How does a small helical protein grip a surface crowded with positive charge? The target is bacterial excinuclease ABC subunit C, possibly just one domain of it. Its site mixes many arginines and lysines with a few glutamates, a methionine and several tyrosines, so a partner must accommodate both charged and nonpolar groups. All structures and outcomes here come from computation, not from experiment.

Target sequence: MATSEHFFYVLECIDGSYYAGYTNDLERRLRVHNEGKGAKYTRGRLPVRYVYREMYETKREAMQAEYQFKTLNRSQKEQYIRKERTE

Starting minibinder, 94 residues: PPGLHRRLIEAAASGGPGSARAQRLLDRFYDSFAAFQQLADAALLGDLTKDEIRRQFRRLARSFRRTFGIDVSSIDSDDPDFEDAVDRLYEANQ

Backbone model:
Amino acid sequence: MATSEHFFYVLECIDGSYYAGYTNDLERRLRVHNEGKGAKYTRGRLPVRYVYREMYETKREAMQAEYQFKTLNRSQKEQYIRKERTE
Amino acid sequence: PPGLHRRLIEAAASGGPGSARAQRLLDRFYDSFAAFQQLADAALLGDLTKDEIRRQFRRLARSFRRTFGIDVSSIDSDDPDFEDAVDRLYEANQ
């Protein structure tokens, strides 16, 4: 089976803020962020941890989920992470 | 003004003339993002030689320019992760 995995993910930063992203490798991506080699936003707010992650069949689906999440306000983001998540 | 990602999403969702082309370009945008991120991570982790990274980066950058008409180093993509991946690749090719 091909290993084309596509993840939408959300990190919680040390200041409680959320960072949404895309990856094909969740373990590697978290390591990159916490080593200070990820996005500028997270580098100033370490350590980070996953609070949400979801696999999709396509890059398009995963990255559009990321885009949608970024349009939400804080309350909507918290609801997305905790109550509306289905896997 | 919206960056490239948002402009492509809006055009693809419009349902008007050019929507299908915008959908294909959006897929190409996502393919490019994933490829640049994957290469940048490989460079960070030492999985490839400097020459391999440089060659692949030039290939990806050329394809991006052919598809979108802009230099990937000048992109306003609406995606800081994409922009950070490209910046890391420029630094890795020193």
């Amino acid at each position: 089976m091909a290993t084309s995995e596509h993840f939408f993910y959300v990190l919680e930063c040390i200041d409680g803020s959320y960072y949404a992203g895309y990856t094909n490798d969740l373990e590697r991506r978290l390591r990159v962020h916490n080593e200070g080699k990820g996005a500028k936003y997270t580098r100033g707010r370490l350590p980070v941890r996953y609070v949400y992650r979801e696999m999709y069949e396509t890059k398009r689906e995963a990255m559009q989920a990321e885009y949608q999440f970024k349009t939400l306000n804080r309350s909507q983001k918290e609801q997305y992470i905790r109550k509306e998540r289905t896997e | 003004p919206p960056g490239l990602h948002r402009r492509l999403i809006e055009a693809a969702a419009s349902g008007g003339p050019g929507s299908a082309r915008a959908q294909r370009l959006l897929d190409r945008f996502y393919d490019s993002f994933a490829a640049f991120q994957q290469l940048a991570d490989a460079a960070l982790l030492g999985d490839l030689t400097k020459d391999e990274i440089r060659r692949q980066f030039r290939r990806l950058a050329r394809s991006f320019r052919r598809t979108f008409g802009i230099d990937v180093s000048s992109i306003d993509s609406d995606d800081p992760d994409f922009e950070d991946a490209v910046d890391r690749l420029y630094e890795a090719n020193q």

Each mutant is made from, and compared with, the best design so far, called the incumbent. Residues belong to the binder unless marked as the target's.

## Mutant 1

Problem: Does p.Tyr30Met make the binder less effective?

Solution: Yes, it is predicted to be far less effective. Tyr30, on helix 2, lies against target Arg60, Met63 and Gln64. Methionine yields no reliable bound model, suggesting that a flexible chain cannot replace the broad ring.

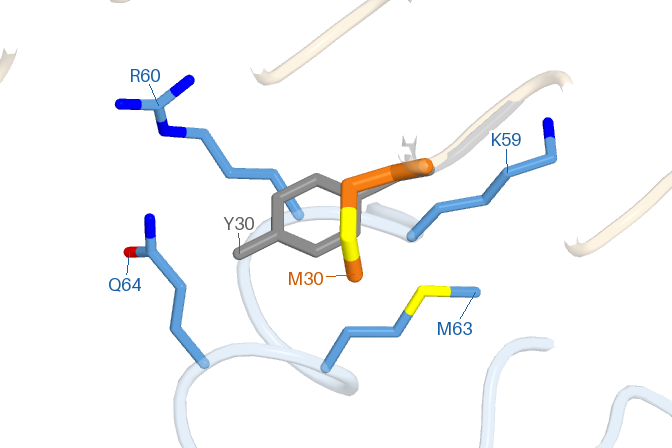
Edit p.Tyr30Met on the incumbent's pose, with the old side chain gray, the new one orange, and target Lys59, Arg60, Met63 and Gln64 blue. Only one of the repeated predictions is pictured each time, with dashes for its possible hydrogen bonds; the description keeps to bonds found in a majority of the models.

## Mutant 2

Problem: How does p.Ile9Gln + p.Asp41Tyr alter the interaction?

Solution: The predicted interaction is greatly diminished. Ile9, on helix 1, rests on target Tyr67, while Asp41, on helix 2, touches target Arg28 and forms a salt bridge with target Arg29. The mutant cannot be placed with confidence; losing either the nonpolar contact or the charge could be responsible.

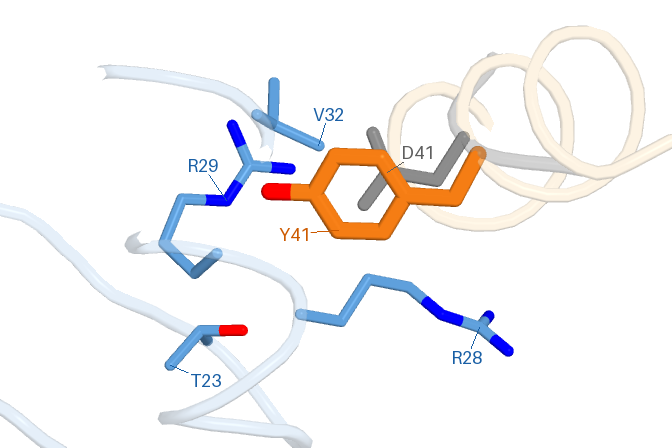
Edit p.Asp41Tyr on the incumbent's pose, beside target Arg28, Arg29 and Val32.

## Mutant 3

Problem: True or false: p.Ile9Lys + p.Asp27Glu would outperform the incumbent?

Solution: False, it is expected to fall far short, and its placement is uncertain. Lysine puts a charge where Ile9 meets target Tyr67. Glutamate lengthens the helix 2 acid that pairs with target Arg60, perhaps spoiling the geometry. The two effects cannot be separated.

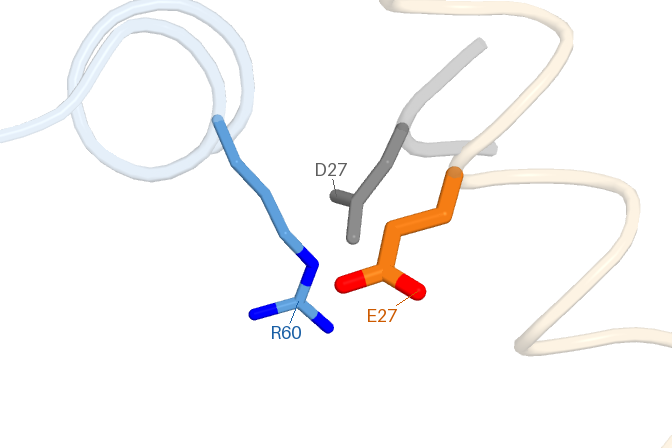
Edit p.Asp27Glu beside target Arg60.

## Mutant 4

Problem: After p.Gln23Asp + p.Tyr30Phe, how well does the binder bind?

Solution: Less well, the model predicts. Gln23, on helix 2, has a backbone hydrogen bond with target Arg60, and aspartate adds a charge there. Phenylalanine keeps the ring at 30 but drops its hydroxyl. Without a dependable complex, the cause remains open.

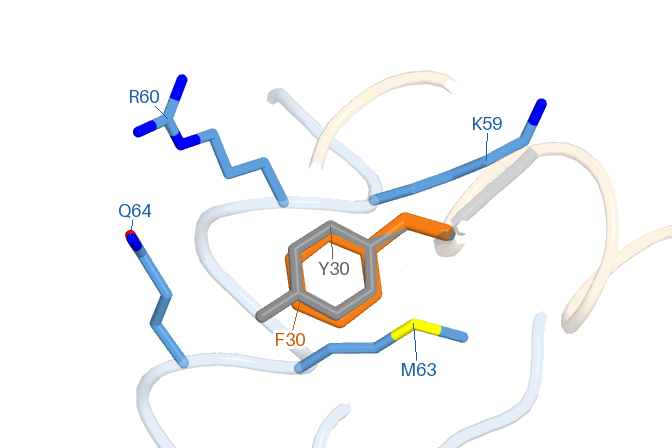
Edit p.Tyr30Phe among target Lys59, Arg60, Met63 and Gln64.

## Mutant 5

Problem: Does p.Phe33Arg bring about stronger binding?

Solution: Yes, stronger binding is predicted. Phe33, on helix 2, leans on target Met63. Arginine preserves that contact and adds a salt bridge to target Glu66, which plausibly outweighs the nearby positive charge of target Lys70. Elsewhere, Asp81 pairs with that lysine, Leu44 gains a backbone hydrogen bond with target Lys37, and Leu45 replaces Leu44 against target Val32. This mutant becomes the incumbent.

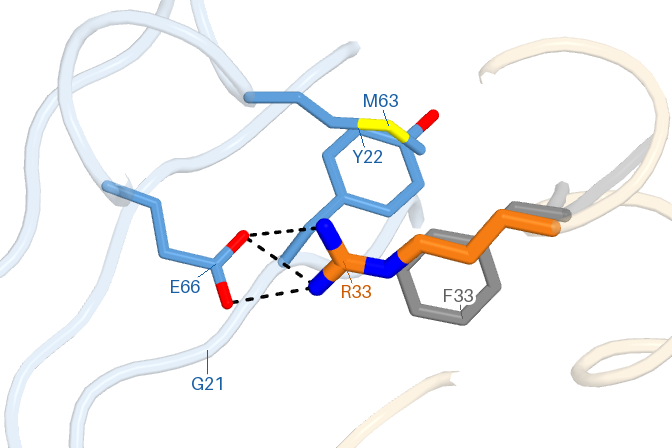
Edit p.Phe33Arg near target Tyr22, Met63 and Glu66.

## Mutant 6

Problem: Does p.Arg6Asp + p.Gln37Lys render the binder less effective?

Solution: Yes, computed binding falls sharply, and no clear complex emerges. Arg6, on helix 1, only grazes target Tyr67. Gln37, on helix 2, hydrogen-bonds to the backbone of target Tyr22 and lies against target Arg29. That arginine might repel lysine, although the charge reversal at 6 could also contribute.

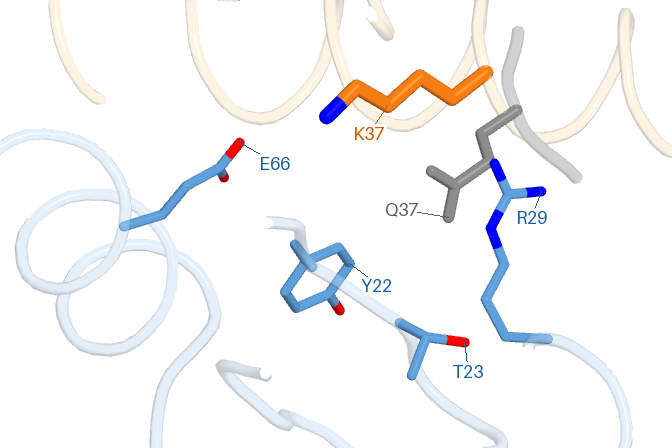
Edit p.Gln37Lys near target Tyr22, Thr23, Arg29 and Glu66.

## Mutant 7

Problem: What does p.Tyr30Lys + p.Asp41Pro do to the interaction?

Solution: The modelled interaction is much weaker, with no trustworthy arrangement. The edits remove both the ring against target Met63 and the acid paired with target Arg29. Proline may also distort helix 2.

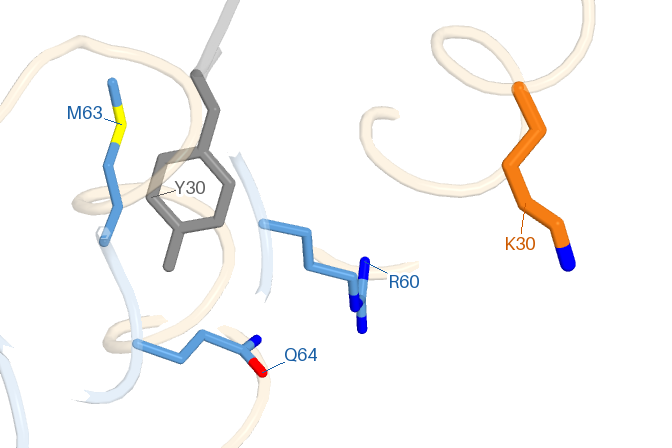
Edit p.Tyr30Lys on the incumbent's pose, with target Arg60, Met63 and Gln64.

## Mutant 8

Problem: True or false: p.Arg6Tyr + p.Asp41Tyr would beat the incumbent?

Solution: False, predicted binding is far poorer and the new contacts are unresolved. Arg6 is peripheral, whereas Asp41 pairs with target Arg29 and touches target Val32. A second setback involving Tyr41 points toward the lost salt bridge without isolating it.

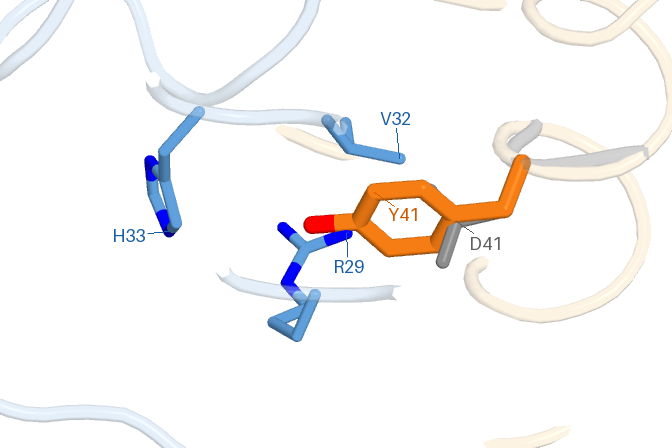
Edit p.Asp41Tyr on the incumbent's pose, with target Arg29, Val32 and His33.

## Mutant 9

Problem: How well does the binder bind after p.Gln37Ile + p.Asp41Trp?

Solution: Much less well, by prediction, and no convincing complex forms. Isoleucine's side chain cannot hydrogen-bond to the backbone of target Tyr22, and tryptophan cannot form a salt bridge with target Arg29. Nonpolar bulk seems a poor substitute for this polar pair.

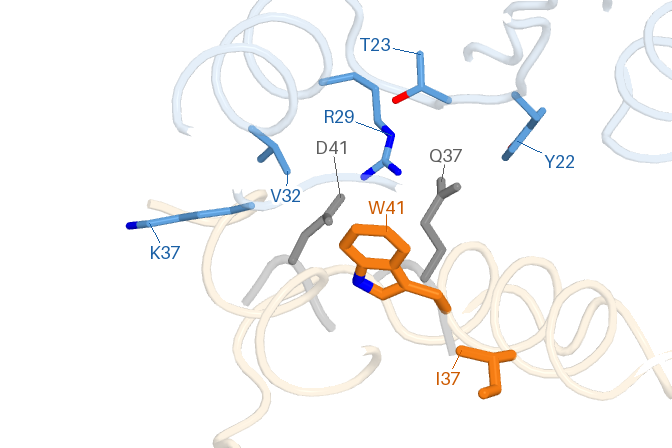
Edits p.Gln37Ile + p.Asp41Trp on the incumbent's pose, near target Tyr22, Arg29 and Val32.

## Mutant 10

Problem: With Arg33 present, does p.Tyr30Met strengthen binding?

Solution: No, modelled binding weakens greatly, and the binder again lacks a reliable position. The fit of Tyr30 against target Arg60, Met63 and Gln64 appears important with either phenylalanine or arginine at 33.

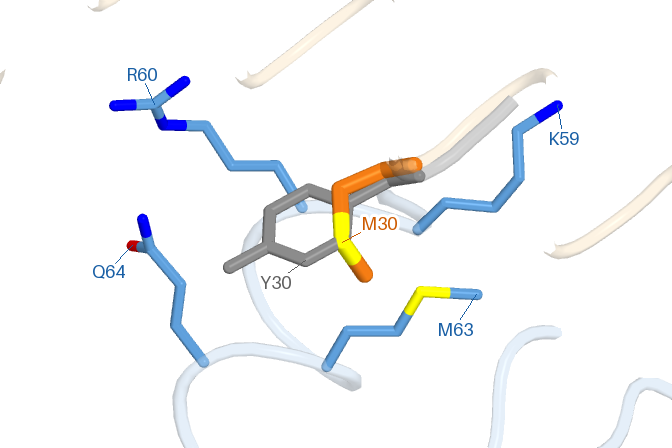
Edit p.Tyr30Met on the incumbent's pose, facing target Lys59, Arg60, Met63 and Gln64.

## Mutant 11

Problem: Does p.Asp27Thr make the binder less effective?

Solution: Yes, it is predicted to be less effective. The salt bridge from Asp27 to target Arg60 gives way to a glancing contact from neutral threonine. Asp84 gains a salt bridge to target Arg43, but apparently this does not compensate.

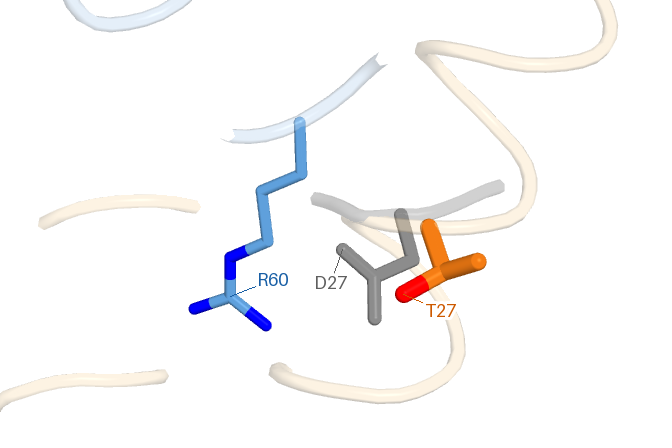
Edit p.Asp27Thr beside target Arg60.

## Mutant 12

Problem: How does p.Leu44Lys + p.Glu91Asp alter the interaction?

Solution: The computed interaction is about the same, so the incumbent stays. On helix 2, Lys44 still lies against target Lys37, though without the backbone hydrogen bond seen with leucine. Position 91, on helix 4, makes no lasting target contact with either acid.

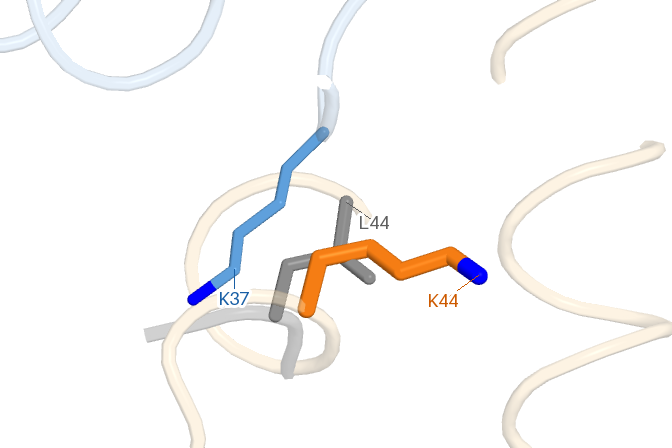
Edit p.Leu44Lys beside target Lys37.

## Mutant 13

Problem: True or false: p.Arg33Leu would outperform the incumbent?

Solution: False, it is expected to do far worse and cannot be placed reliably. Leucine could in principle cover target Met63, but it cannot pair with target Glu66. This supports the inference that position 33 benefits from charge as well as packing.

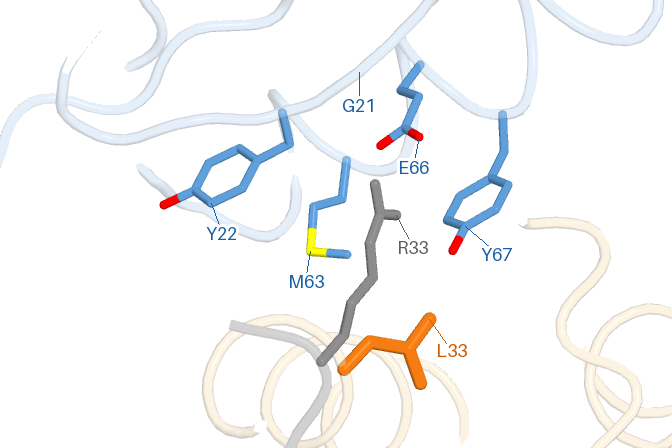
Edit p.Arg33Leu near target Met63, Glu66 and Tyr67.

## Mutant 14

Problem: After p.His5Lys + p.Leu44Glu, how well does the binder bind?

Solution: Far less well, according to the model, which offers no credible complex. His5, on helix 1, only brushes target Tyr67, while Leu44 rests on target Lys37. An acid near that lysine looks reasonable, so the contacts do not explain this result.

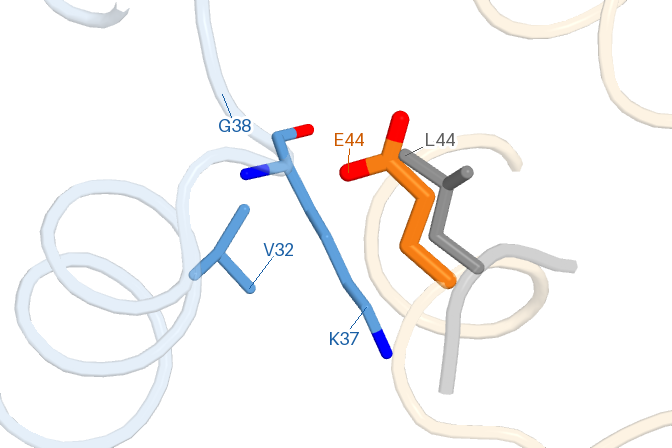
Edit p.Leu44Glu near target Val32, Lys37 and Gly38.

## Mutant 15

Problem: Does p.Arg6Trp + p.Arg33Lys bring about stronger binding?

Solution: No, predicted binding weakens. Trp6 sits more fully against target Tyr67, and Lys33 retains the contacts with target Met63 and Glu66. However, Gln37 loses its hydrogen bond to the backbone of target Tyr22 and its contact with target Arg29. That indirect loss may explain the decline, and either edit could cause it.

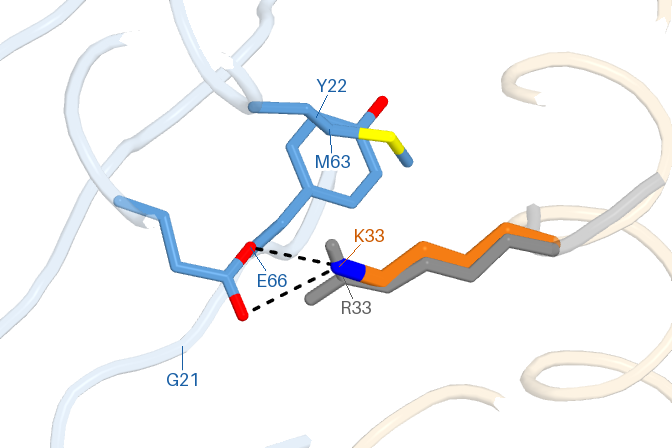
Edit p.Arg33Lys near target Tyr22, Met63 and Glu66.

## Mutant 16

Problem: Does p.Asp27Asn + p.Leu45Arg render the binder less effective?

Solution: Yes, computed binding drops steeply, leaving the geometry uncertain. Asparagine removes the charge paired with target Arg60. Leu45, on helix 2, nestles against target Arg28 and Val32, where another arginine may be repelled. Both edits make the binder more positive opposite a positive surface.

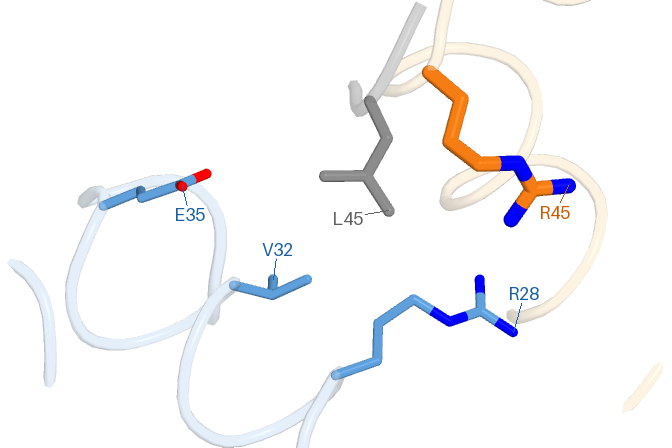
Edit p.Leu45Arg near target Arg28, Val32 and Glu35.

## Mutant 17

Problem: What does p.Asp47Glu + p.Asp81Asn do to the interaction?

Solution: The predicted interaction is enhanced. Both positions lie in loops. Asp47 has no steady target partner, but the longer glutamate forms a salt bridge with target Arg28. Asn81 gives up the salt bridge to target Lys70 but removes a negative charge beside target Glu66. It hydrogen-bonds to both, keeps the bond to target Tyr19, and adds one to the backbone of target Ala20. Either edit may supply the gain, and both join the incumbent.

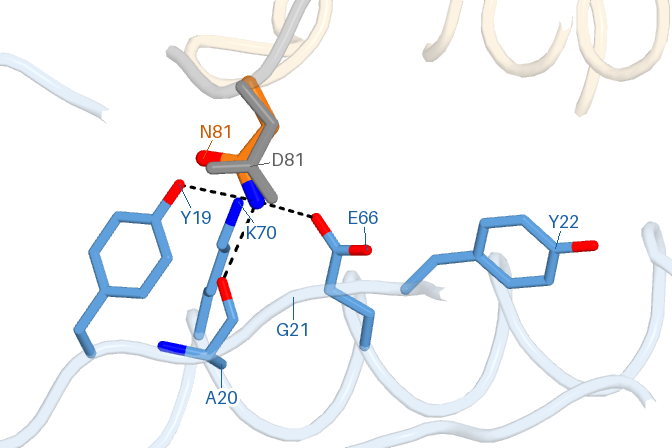
Edit p.Asp81Asn among target Tyr19, Ala20, Glu66 and Lys70.

## Mutant 18

Problem: True or false: p.Leu44Ala + p.Glu83Ala would outperform the incumbent?

Solution: True, it is predicted to bind better. Ala44 keeps the packing and backbone hydrogen bond with target Lys37. On helix 4, Glu83 has no persistent target contact, and Ala83 merely skims target Lys37 and Gly38.

Elsewhere, Tyr30 gains a hydrogen bond to target Gln64, and Asn81 trades its bonds to target Tyr19 and Ala20 for one to target Arg43. Asp79 no longer lies near the like-charged target Glu66, although Arg33 approaches target Lys70. The smaller side chains may let the binder settle differently, but neither earns the credit alone. Both edits are kept.

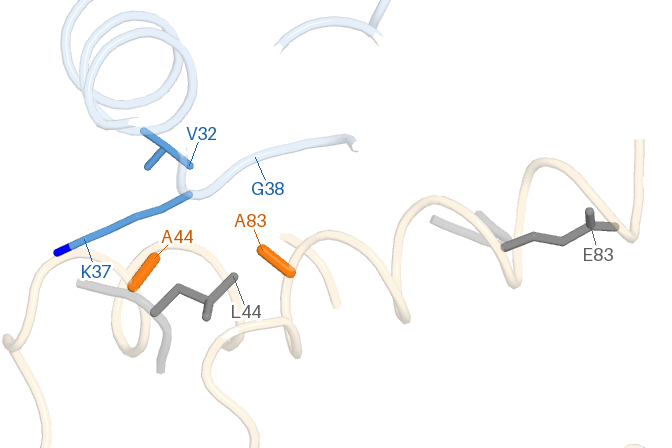
Edits p.Leu44Ala + p.Glu83Ala near target Val32, Lys37 and Gly38.

## What the predictions favor

The best design is mutant 18, carrying p.Phe33Arg + p.Leu44Ala + p.Asp47Glu + p.Asp81Asn + p.Glu83Ala. Its predicted binding is far better than that of the starting design.

Final sequence: PPGLHRRLIEAAASGGPGSARAQRLLDRFYDSRAAFQQLADAAALGELTKDEIRRQFRRLARSFRRTFGIDVSSIDSDDPNFADAVDRLYEANQ

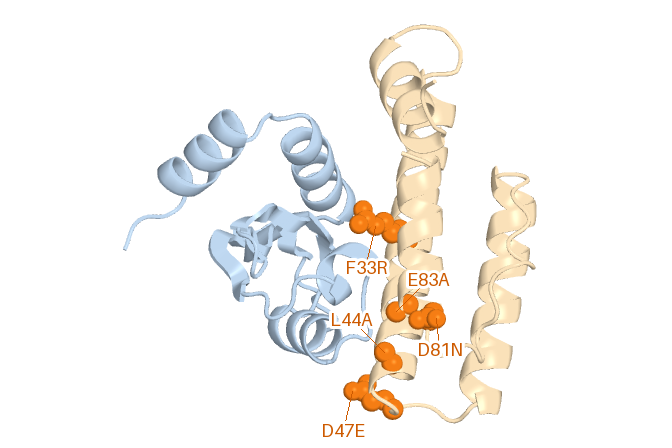
The whole final complex, with the target pale blue, the binder pale orange, and side chains that differ from the start as orange spheres.

The predictions favor an interface carried by helix 2, with acids facing the target's positive charges. Asp27, Asp31 and Asp41 pair with target Arg60, Lys59 and Arg29, respectively. Beyond that helix, Glu47 reaches target Arg28, and Asp87 also pairs with target Arg29. Around target Met63, the preferred residues are tyrosine at 30 and arginine at 33, which also engages target Glu66. Gln37 supplies a hydrogen bond to the target's backbone.

Nonpolar Ile9 and Leu45 cover target Tyr67 and Val32, respectively. A neutral amide at 81 and small side chains at 44 and 83 are also favored, though the evidence comes from paired edits. The predictions most clearly discourage losing the ring at 30, the acid at 27 or the charge at 33. Paired edits further caution against bulky aromatics or proline at 41, replacing Gln37, and putting polar or charged side chains at 9 or 45.